# Tuning an antibody against a DUF7344 domain-containing protein

The target, a DUF7344 domain-containing protein from Haloarcula sp. Atlit-47R (possibly one domain of it): MIERLNDSEYYRILSSDRRRTTLEVLTEQTDPVELESLAREVATRENDGDAVTEEIVNQVACTLHHIHLPKMADFGVVDYHANATRIESYS

The starting antibody Fv: VH: EVQLVESGGGVVQPGRSLRLSCAASEFTFSDYDMHWVRQAPGKGLEWVALIFADGSFKYYADSVKGRFTISRDNSKNTLYLQMNSLRAEDTAVYYCARLVMYRRRRNKESDVWGQGTTVTVSS VL: EIVMTQSPAFMSATPGDKVNISCKASQDLGDDLNWYQQKPGEAAIFIIQEADILLPGISPRFSGSGYGTDFTLTINNIESEDAAYYFCLQYNLSSYTFGGGTKVEIK

Predicted complex (target, then binder):
């Protein structure tokens, strides 16, 4: 799944706690994954598994959409279809 | 060429409403998130609102939340900003913009800004 | 809401100078900060992403540094065409915030 990353790129992708959590969630799910469901699962894990508000889910979704998923896609970790808000695990 | 053209600005009294429009051309409007950004006279830029490409998500700066509504009509390639309960501090040039926060390596497209439309709120 | 404080608000430089523009955040942003250049009457140009990544087509005279709350845009060997407003933008939270801007003039 992350087979094309060199050590430096690997650490850069994993430097964000949110990106680490996102990768964990994606390895556990079946393609394709929708942004909202990914954001909800990431937000829930960031809150120690407890329920989260919709506002928090939306905040997570916004950062995943604009930053994290595009960055992970640049490094070949995912294929992010931004206009459809859909993620595929790239391999 | 890719263009964004704003309209609907004007002079209004506090408490009134205006609706701004932004016509997009020469790109597939429905593929892109869109933003409104404003600049008060002699001040820096202030982000106002965003809307996802399909209209499914909208987000607002705290300074306008509850008063402004962003919307889009992808069949008309048009972005809107409904501004209610206007205040003197809303006085600015309002820009429609196609922005990215992280530009991917494969993305050769520049951000696109309109020329702006002026809103003046005064008694 | 995150407050972004950008300084100086204005500076004048001579061609060949090294110029530093500061952007400070009220909260830890990690590296979620962009820099933009805006010349009068023109659209803003995206120059630095993620605090220190120079975008393709941007002169290598520009560089960015910083992490957390303190960020710097550096222009080495400044040239007359660099006269512009420079803005930082934070995007760590769902509300995006520009710095107040720095107007750079070249003598």

The site is mostly helical. Target Cys62, His65, His66, Ile67 and Pro70 form its middle, with charged Lys71 and Asp74 on one flank and polar Asn58, Gln59, Asn83 and Thr85 around the rim. Numbering runs sequentially along each chain shown. All structures and outcomes here are computed, not measured in the lab. Each round alters the parent, the best design so far.

## Round 1

Heavy-chain Asp31 hydrogen-bonds to target Asn83. Is predicted binding enhanced by tyrosine in its place?

No, it is essentially unaltered, and the parent stays. The tyrosine only grazes Asn83, which suggests that the original hydrogen bond contributes little.

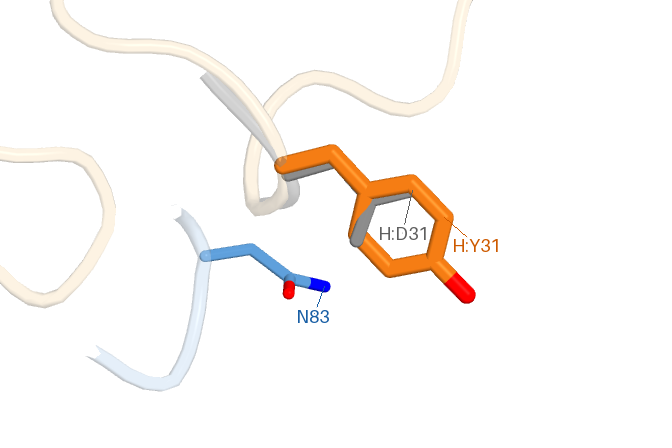
Tyrosine (orange) in place of heavy-chain Asp31 (gray), beside target Asn83 (blue). Dashes in these pictures mark polar contacts in a single prediction; the description keeps to bonds found in a majority of the models.

## Round 2

Light-chain Ser94 just brushes target Gln59. Does arginine in its place sort as a stronger binder, a weaker binder or no change?

A weaker binder, by prediction, so it is dropped. Arginine rests against Gln59, but the added contact may not repay the cost of confining a long, charged side chain.

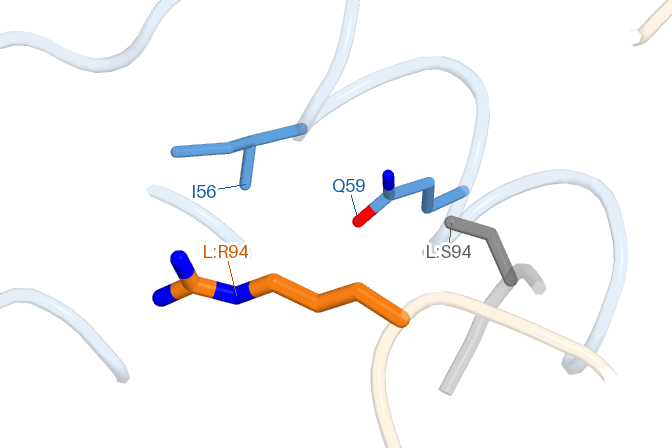
Arginine in place of light-chain Ser94 near target Ile56 and Gln59, with the parent overlaid on the new pose.

## Round 3

Heavy-chain Asp31 bonds to target Asn83, and light-chain Tyr91 touches target Ile67. Heavy-chain Tyr102 lies across target Ile67, Pro70, Lys71 and Asp74, hydrogen-bonding to the last. Gain, loss or no change from glutamate in place of Asp31, lysine in place of Tyr102 and tryptophan in place of Tyr91?

A large predicted loss, and the parent stays. Glutamate scarcely reaches Asn83, lysine touches Pro70 and Lys71 and pairs with Asp74, and tryptophan meets target His66 and Ile67. Losing the ring over Pro70 may hurt, but the three effects cannot be separated.

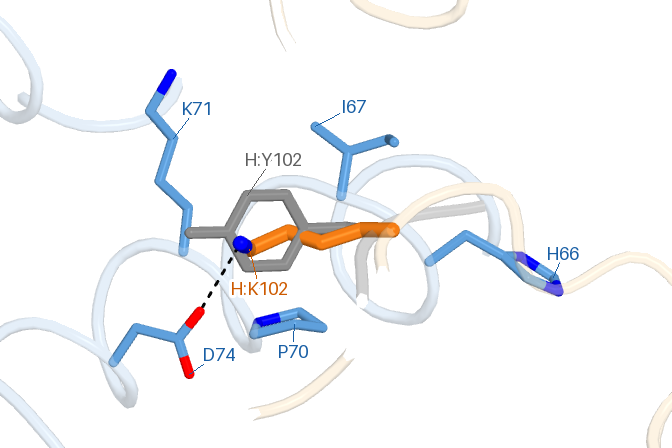
Lysine in place of heavy-chain Tyr102, with target Ile67, Pro70, Lys71 and Asp74.

## Round 4

Heavy-chain Asp33 hydrogen-bonds to target His65 and His66, heavy-chain Tyr102 covers the patch around target Pro70, and light-chain Tyr91 touches target Ile67. Would serine, arginine and methionine in their respective places make the antibody bind any differently?

Yes, it is predicted to bind more weakly, and the set is dropped. Serine keeps only the His65 bond, arginine forms a salt bridge with target Asp74 but leaves Ile67, and methionine stays on Ile67. New salt bridges, including light-chain ones to target Arg19, apparently fail to offset what is lost.

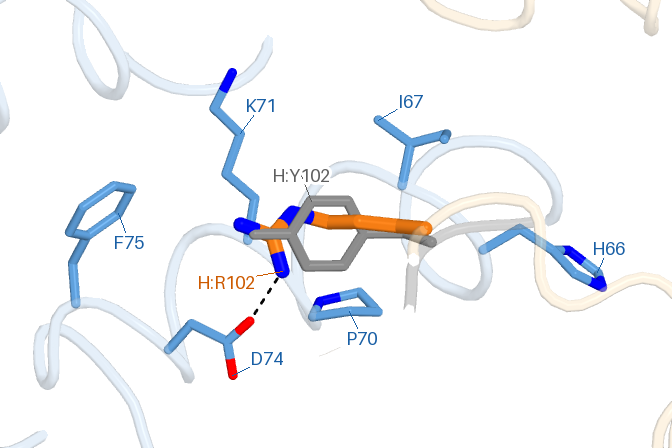
Arginine in place of heavy-chain Tyr102, with target Ile67, Pro70, Lys71 and Asp74.

## Round 5

Heavy-chain Asp54 has no lasting contact with the target. Is predicted binding enhanced by asparagine in its place?

Yes, it is enhanced, and this becomes the parent. Asparagine hydrogen-bonds to target Thr85, heavy-chain Ala53 settles against target Asn83, and heavy-chain Tyr59 bonds to the backbone of target Asn58. A neutral amide, able to donate as well as accept hydrogen bonds, probably suits this polar edge better than a carboxylate.

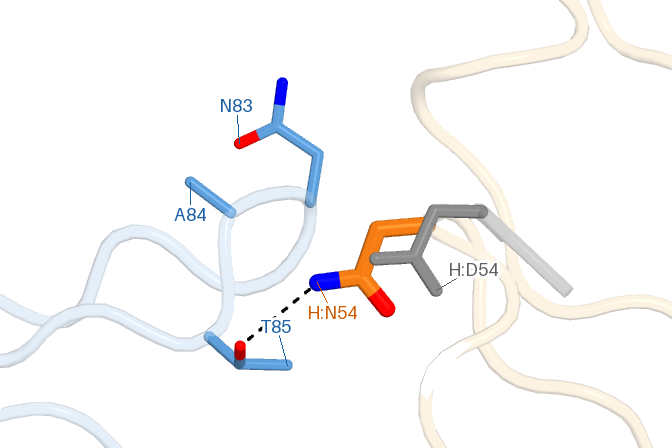
Asparagine in place of heavy-chain Asp54, beside target Asn83, Ala84 and Thr85.

## Round 6

Heavy-chain Tyr59 contacts target Asn58 and Cys62, heavy-chain Arg104 lies along target Pro70 and Ala73 and pairs with Asp74, and light-chain Tyr91 touches target Ile67. With arginine in place of Tyr59, asparagine in place of Arg104 and aspartate in place of Tyr91, is the binder stronger, weaker or unchanged?

It is predicted to be much weaker, and the parent stays. The antibody cannot be placed reliably on the target, so no new contacts are available to explain the result.

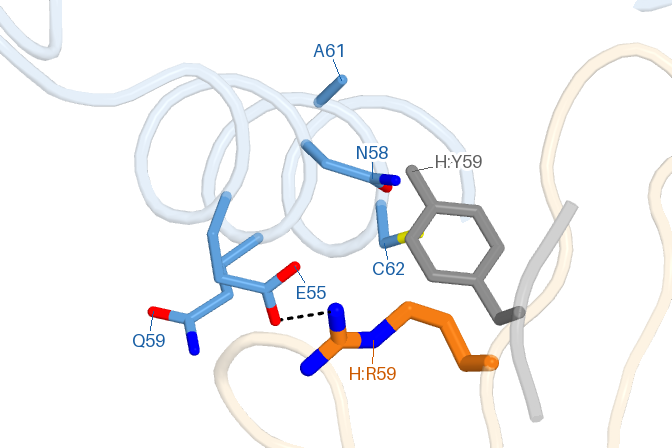
Arginine in place of heavy-chain Tyr59, with target Glu55, Asn58, Gln59 and Cys62.

## Round 7

Light-chain Tyr91 rests on target Ile67. Gain, loss or no change from tryptophan alone in its place?

A predicted loss, so tyrosine stays. Tryptophan touches target Cys62, Thr63 and Ile67 and bonds to the Cys62 backbone, but heavy-chain Asp31 and Ala53 lose contacts with target Asn83. The larger ring may gain local contacts by shifting the rest of the interface.

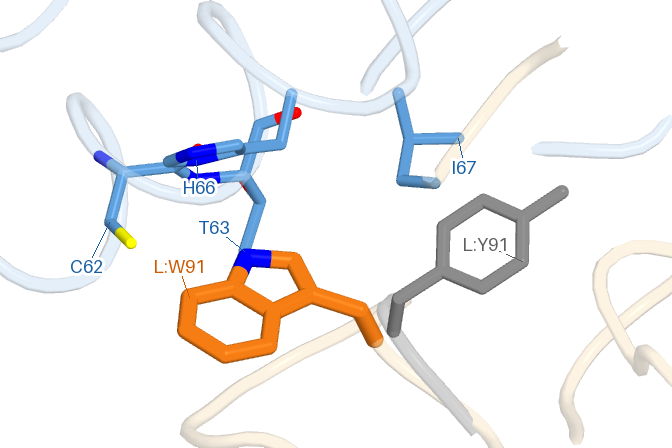
Tryptophan in place of light-chain Tyr91 near target Cys62, Thr63, His66 and Ile67, with the parent overlaid.

## Round 8

Would aspartate in place of light-chain Tyr91, which lies against target Ile67, leave the antibody binding any differently from the parent?

Yes, far more weakly in the prediction, and it is dropped. Aspartate still meets Ile67, while heavy-chain Asn54 loses its bond to target Thr85. A charge against a hydrophobic side chain is probably costly, and could explain much of round 6.

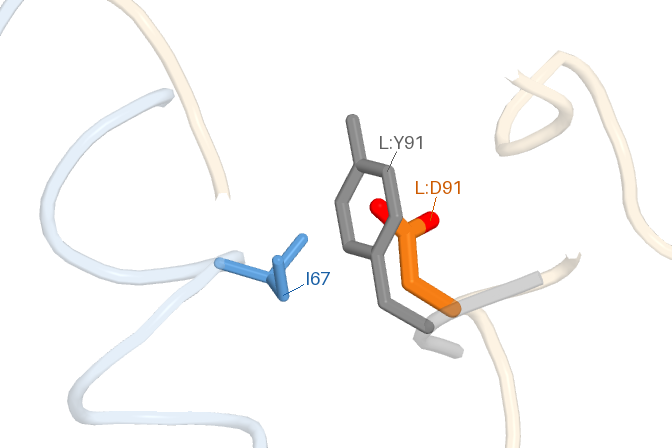
Aspartate in place of light-chain Tyr91 beside target Ile67, with the parent overlaid.

## Round 9

In the parent, heavy-chain Met101 touches target His66, light-chain Asp31 pairs with target Lys71, and light-chain Ser94 touches target Gln59 and Cys62. Is predicted binding enhanced by leucine in place of Met101, glutamate in place of Asp31 and valine in place of Ser94?

Yes, it is enhanced, and all three carry forward. Each keeps its predecessor's partners. Heavy-chain Phe57 gains contact with Cys62 and heavy-chain Tyr59 with Gln59, although heavy-chain Asn54 loses its bond to target Thr85. A closer fit is plausible, but no single substitution can take the credit.

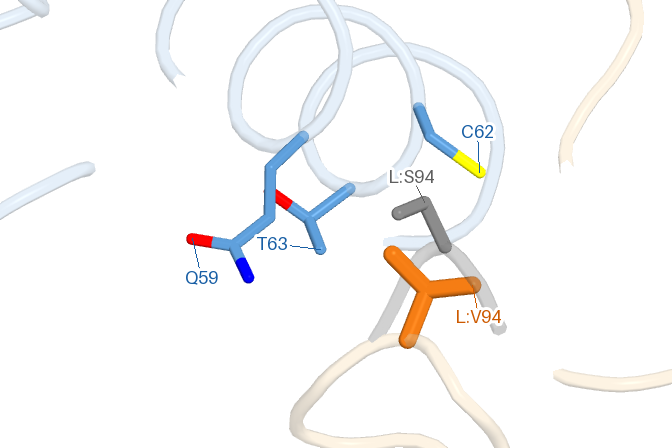
Valine in place of light-chain Ser94, with target Gln59, Cys62 and Thr63.

## Round 10

Light-chain Tyr91 still touches target Ile67 in the new parent. Where does tryptophan in its place belong: stronger binder, weaker binder or no change?

A much weaker predicted binder, so the parent stays. Tryptophan contacts target His66 and Ile67, while heavy-chain Tyr59 loses its packing against target Asn58 and light-chain Val94 leaves target Gln59. Again, the bulk may disturb the surrounding fit.

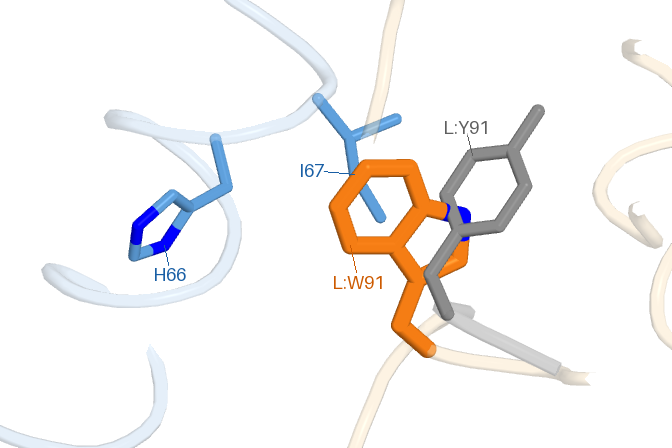
Tryptophan in place of light-chain Tyr91, beside target His66 and Ile67.

## Round 11

Heavy-chain Phe52 nestles against target Leu35, His65 and Thr85. Gain, loss or no change from lysine in its place?

A large computed loss, and phenylalanine stays. Lysine loses Leu35 and only skims target His65, Asn83 and Thr85. A flexible, charged chain probably cannot fill this partly hydrophobic patch as a flat ring does.

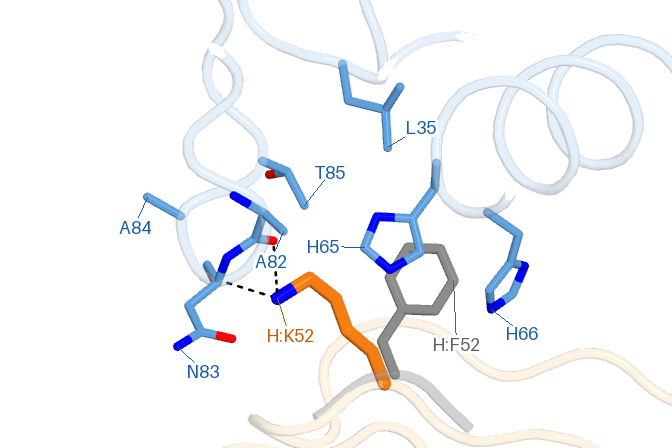
Lysine in place of heavy-chain Phe52, with target Leu35, His65, Asn83 and Thr85.

## Round 12

Heavy-chain Arg105 leans on target Asp74 and hydrogen-bonds to it through its own backbone. Would leucine in its place make the antibody bind any differently?

No, predicted binding is essentially the same, and the parent stays. Leucine keeps both interactions. A backbone bond needs no particular side chain, which probably explains the tolerance.

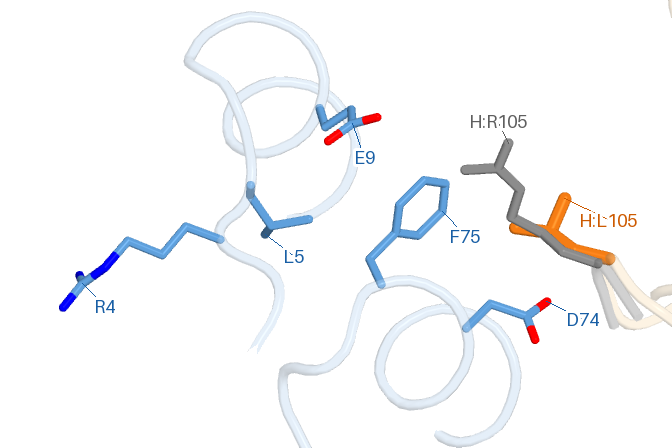
Leucine in place of heavy-chain Arg105, with target Glu9, Asp74 and Phe75.

## Round 13

Light-chain Asp32 forms a salt bridge with target Lys71. Is predicted binding enhanced by asparagine in its place?

Yes, it is enhanced, giving a new parent. Asparagine hydrogen-bonds to Lys71 and also lies against target Ile67. With light-chain Glu31 and Glu50 available to pair with the lysine, another acid may be unnecessary, and a neutral amide should sit more easily beside isoleucine.

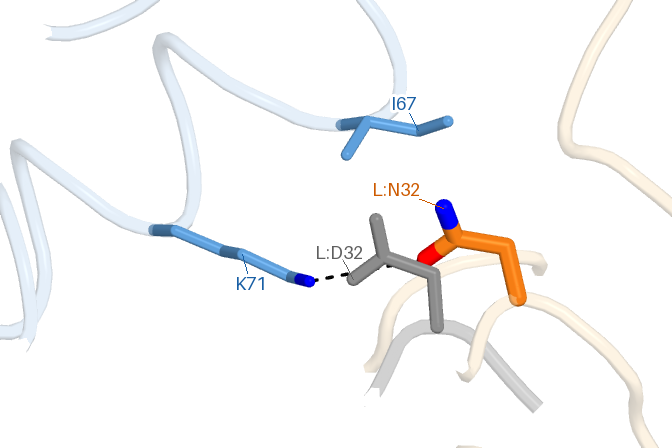
Asparagine in place of light-chain Asp32, beside target Ile67 and Lys71.

## Round 14

Light-chain Tyr91 now shares target Ile67 with light-chain Asn32. Does tryptophan in place of Tyr91 sort as stronger, weaker or no change?

Much weaker, by prediction, and it is dropped. Tryptophan keeps the Ile67 contact and nothing else is gained or lost, so the contacts do not explain the result.

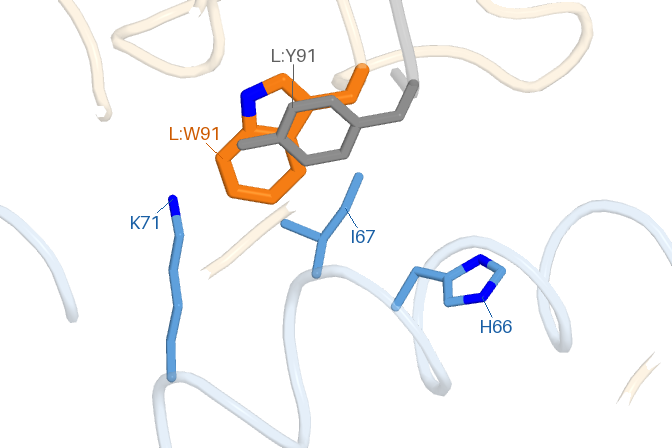
Tryptophan in place of light-chain Tyr91, with target His66, Ile67 and Lys71.

## Round 15

Heavy-chain Val100 makes no consistent target contact, heavy-chain Arg103 grazes target Asp74, and light-chain Tyr91 touches target Ile67. Gain, loss or no change from leucine in place of Val100, asparagine in place of Arg103 and tryptophan in place of Tyr91?

A large predicted loss, and the parent stays. Neither new heavy-chain residue holds the target, and tryptophan remains on Ile67. Round 14 suggests that tryptophan alone could account for the loss.

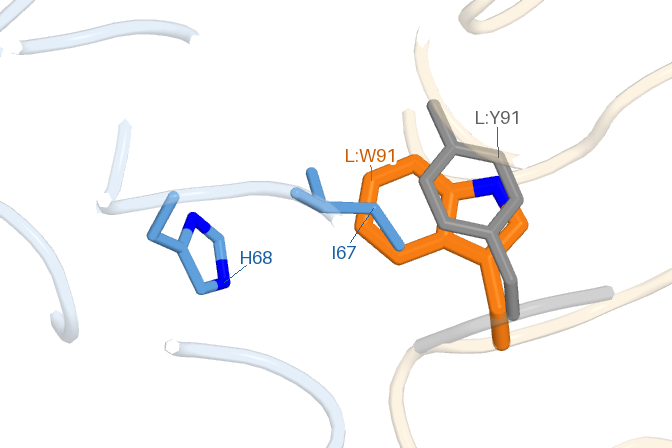
Tryptophan in place of light-chain Tyr91 near target Ile67 and His68, with the parent overlaid.

## Round 16

Heavy-chain Asp111 has no regular target partner, light-chain Tyr91 touches target Ile67, and light-chain Asn92 brushes target Thr63 and Ile67. Would glutamate in place of Asp111, tryptophan in place of Tyr91 and glycine in place of Asn92 alter binding?

Yes, it is expected to weaken, and the set is dropped. Glutamate finds no partner, tryptophan contacts target Ile67 and Lys71, and glycine skims Ile67, which light-chain Asn32 leaves. The loss is milder than with tryptophan alone, perhaps because glycine lets the loop accommodate the ring.

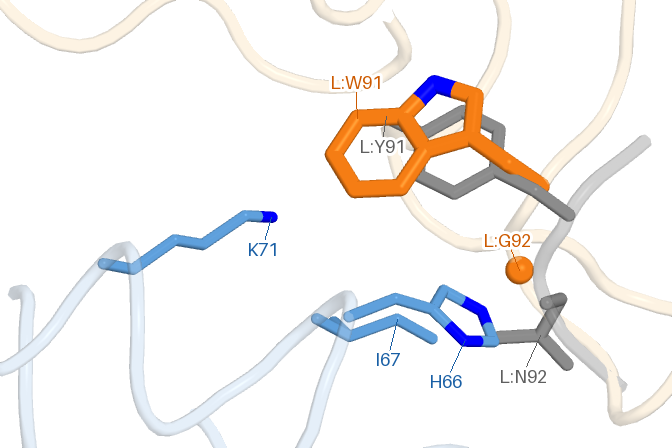
Tryptophan and glycine in place of light-chain Tyr91 and Asn92, with target His66, Ile67 and Lys71.

## Round 17

Heavy-chain Arg103 grazes target Asp74, light-chain Tyr91 touches target Ile67, and light-chain Asn92 brushes target Thr63 and Ile67. Is predicted binding enhanced by asparagine, tryptophan and glycine in their respective places?

No, it is diminished, and the parent stays. Asparagine makes no lasting contact, tryptophan meets target His66 and Ile67, and glycine keeps the faint contacts of Asn92. Heavy-chain Arg104 leaves target Pro70 and Ala73. Glycine again accompanies a milder loss, though it is never tested alone.

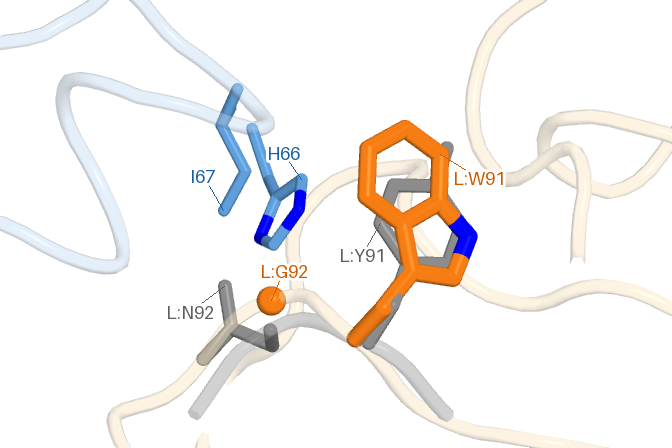
Tryptophan and glycine in place of light-chain Tyr91 and Asn92, beside target His66 and Ile67.

## What the predictions favor

The best design comes from round 13 and is predicted to bind far better than the start. It carries heavy-chain Asn54 and Leu101 with light-chain Glu31, Asn32 and Val94.

Its sequence: VH: EVQLVESGGGVVQPGRSLRLSCAASEFTFSDYDMHWVRQAPGKGLEWVALIFANGSFKYYADSVKGRFTISRDNSKNTLYLQMNSLRAEDTAVYYCARLVLYRRRRNKESDVWGQGTTVTVSS VL: EIVMTQSPAFMSATPGDKVNISCKASQDLGENLNWYQQKPGEAAIFIIQEADILLPGISPRFSGSGYGTDFTLTINNIESEDAAYYFCLQYNLVSYTFGGGTKVEIK

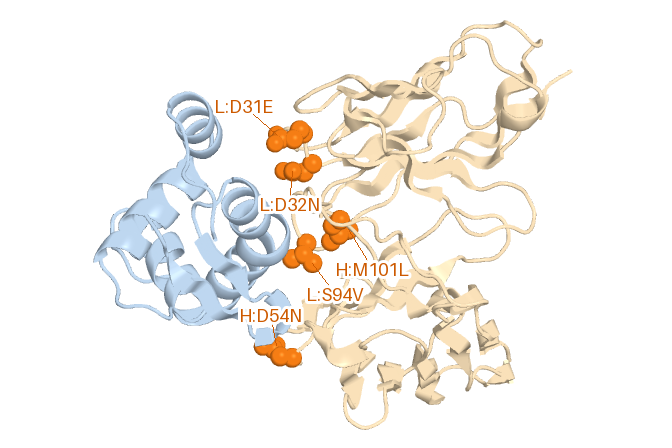
The final complex, with the target pale blue, the antibody pale orange and the side chains that differ from the start as orange spheres.

The predictions favor aromatic rings across the site: heavy-chain Phe52 against target His65 and Thr85, light-chain Tyr91 against target Ile67 and, on less direct evidence, heavy-chain Tyr102 over target Pro70. Heavy-chain Asp33 and light-chain Tyr96 hydrogen-bond to the target histidines. Compact hydrophobic residues at heavy-chain 101 and light-chain 94 are favored as part of a set.

Around this core, heavy-chain Arg104 pairs with target Asp74, and light-chain Glu31 and Glu50 pair with target Lys71. Neutral amides are favored over acids at heavy-chain 54 and light-chain 32, while heavy-chain 31 and 105 tolerate the single substitutions tried.

The predictions disfavor lysine at heavy-chain 52, arginine at light-chain 94, and either tryptophan or aspartate at light-chain 91. Against this target they favor modest changes that preserve shape over added bulk or charge.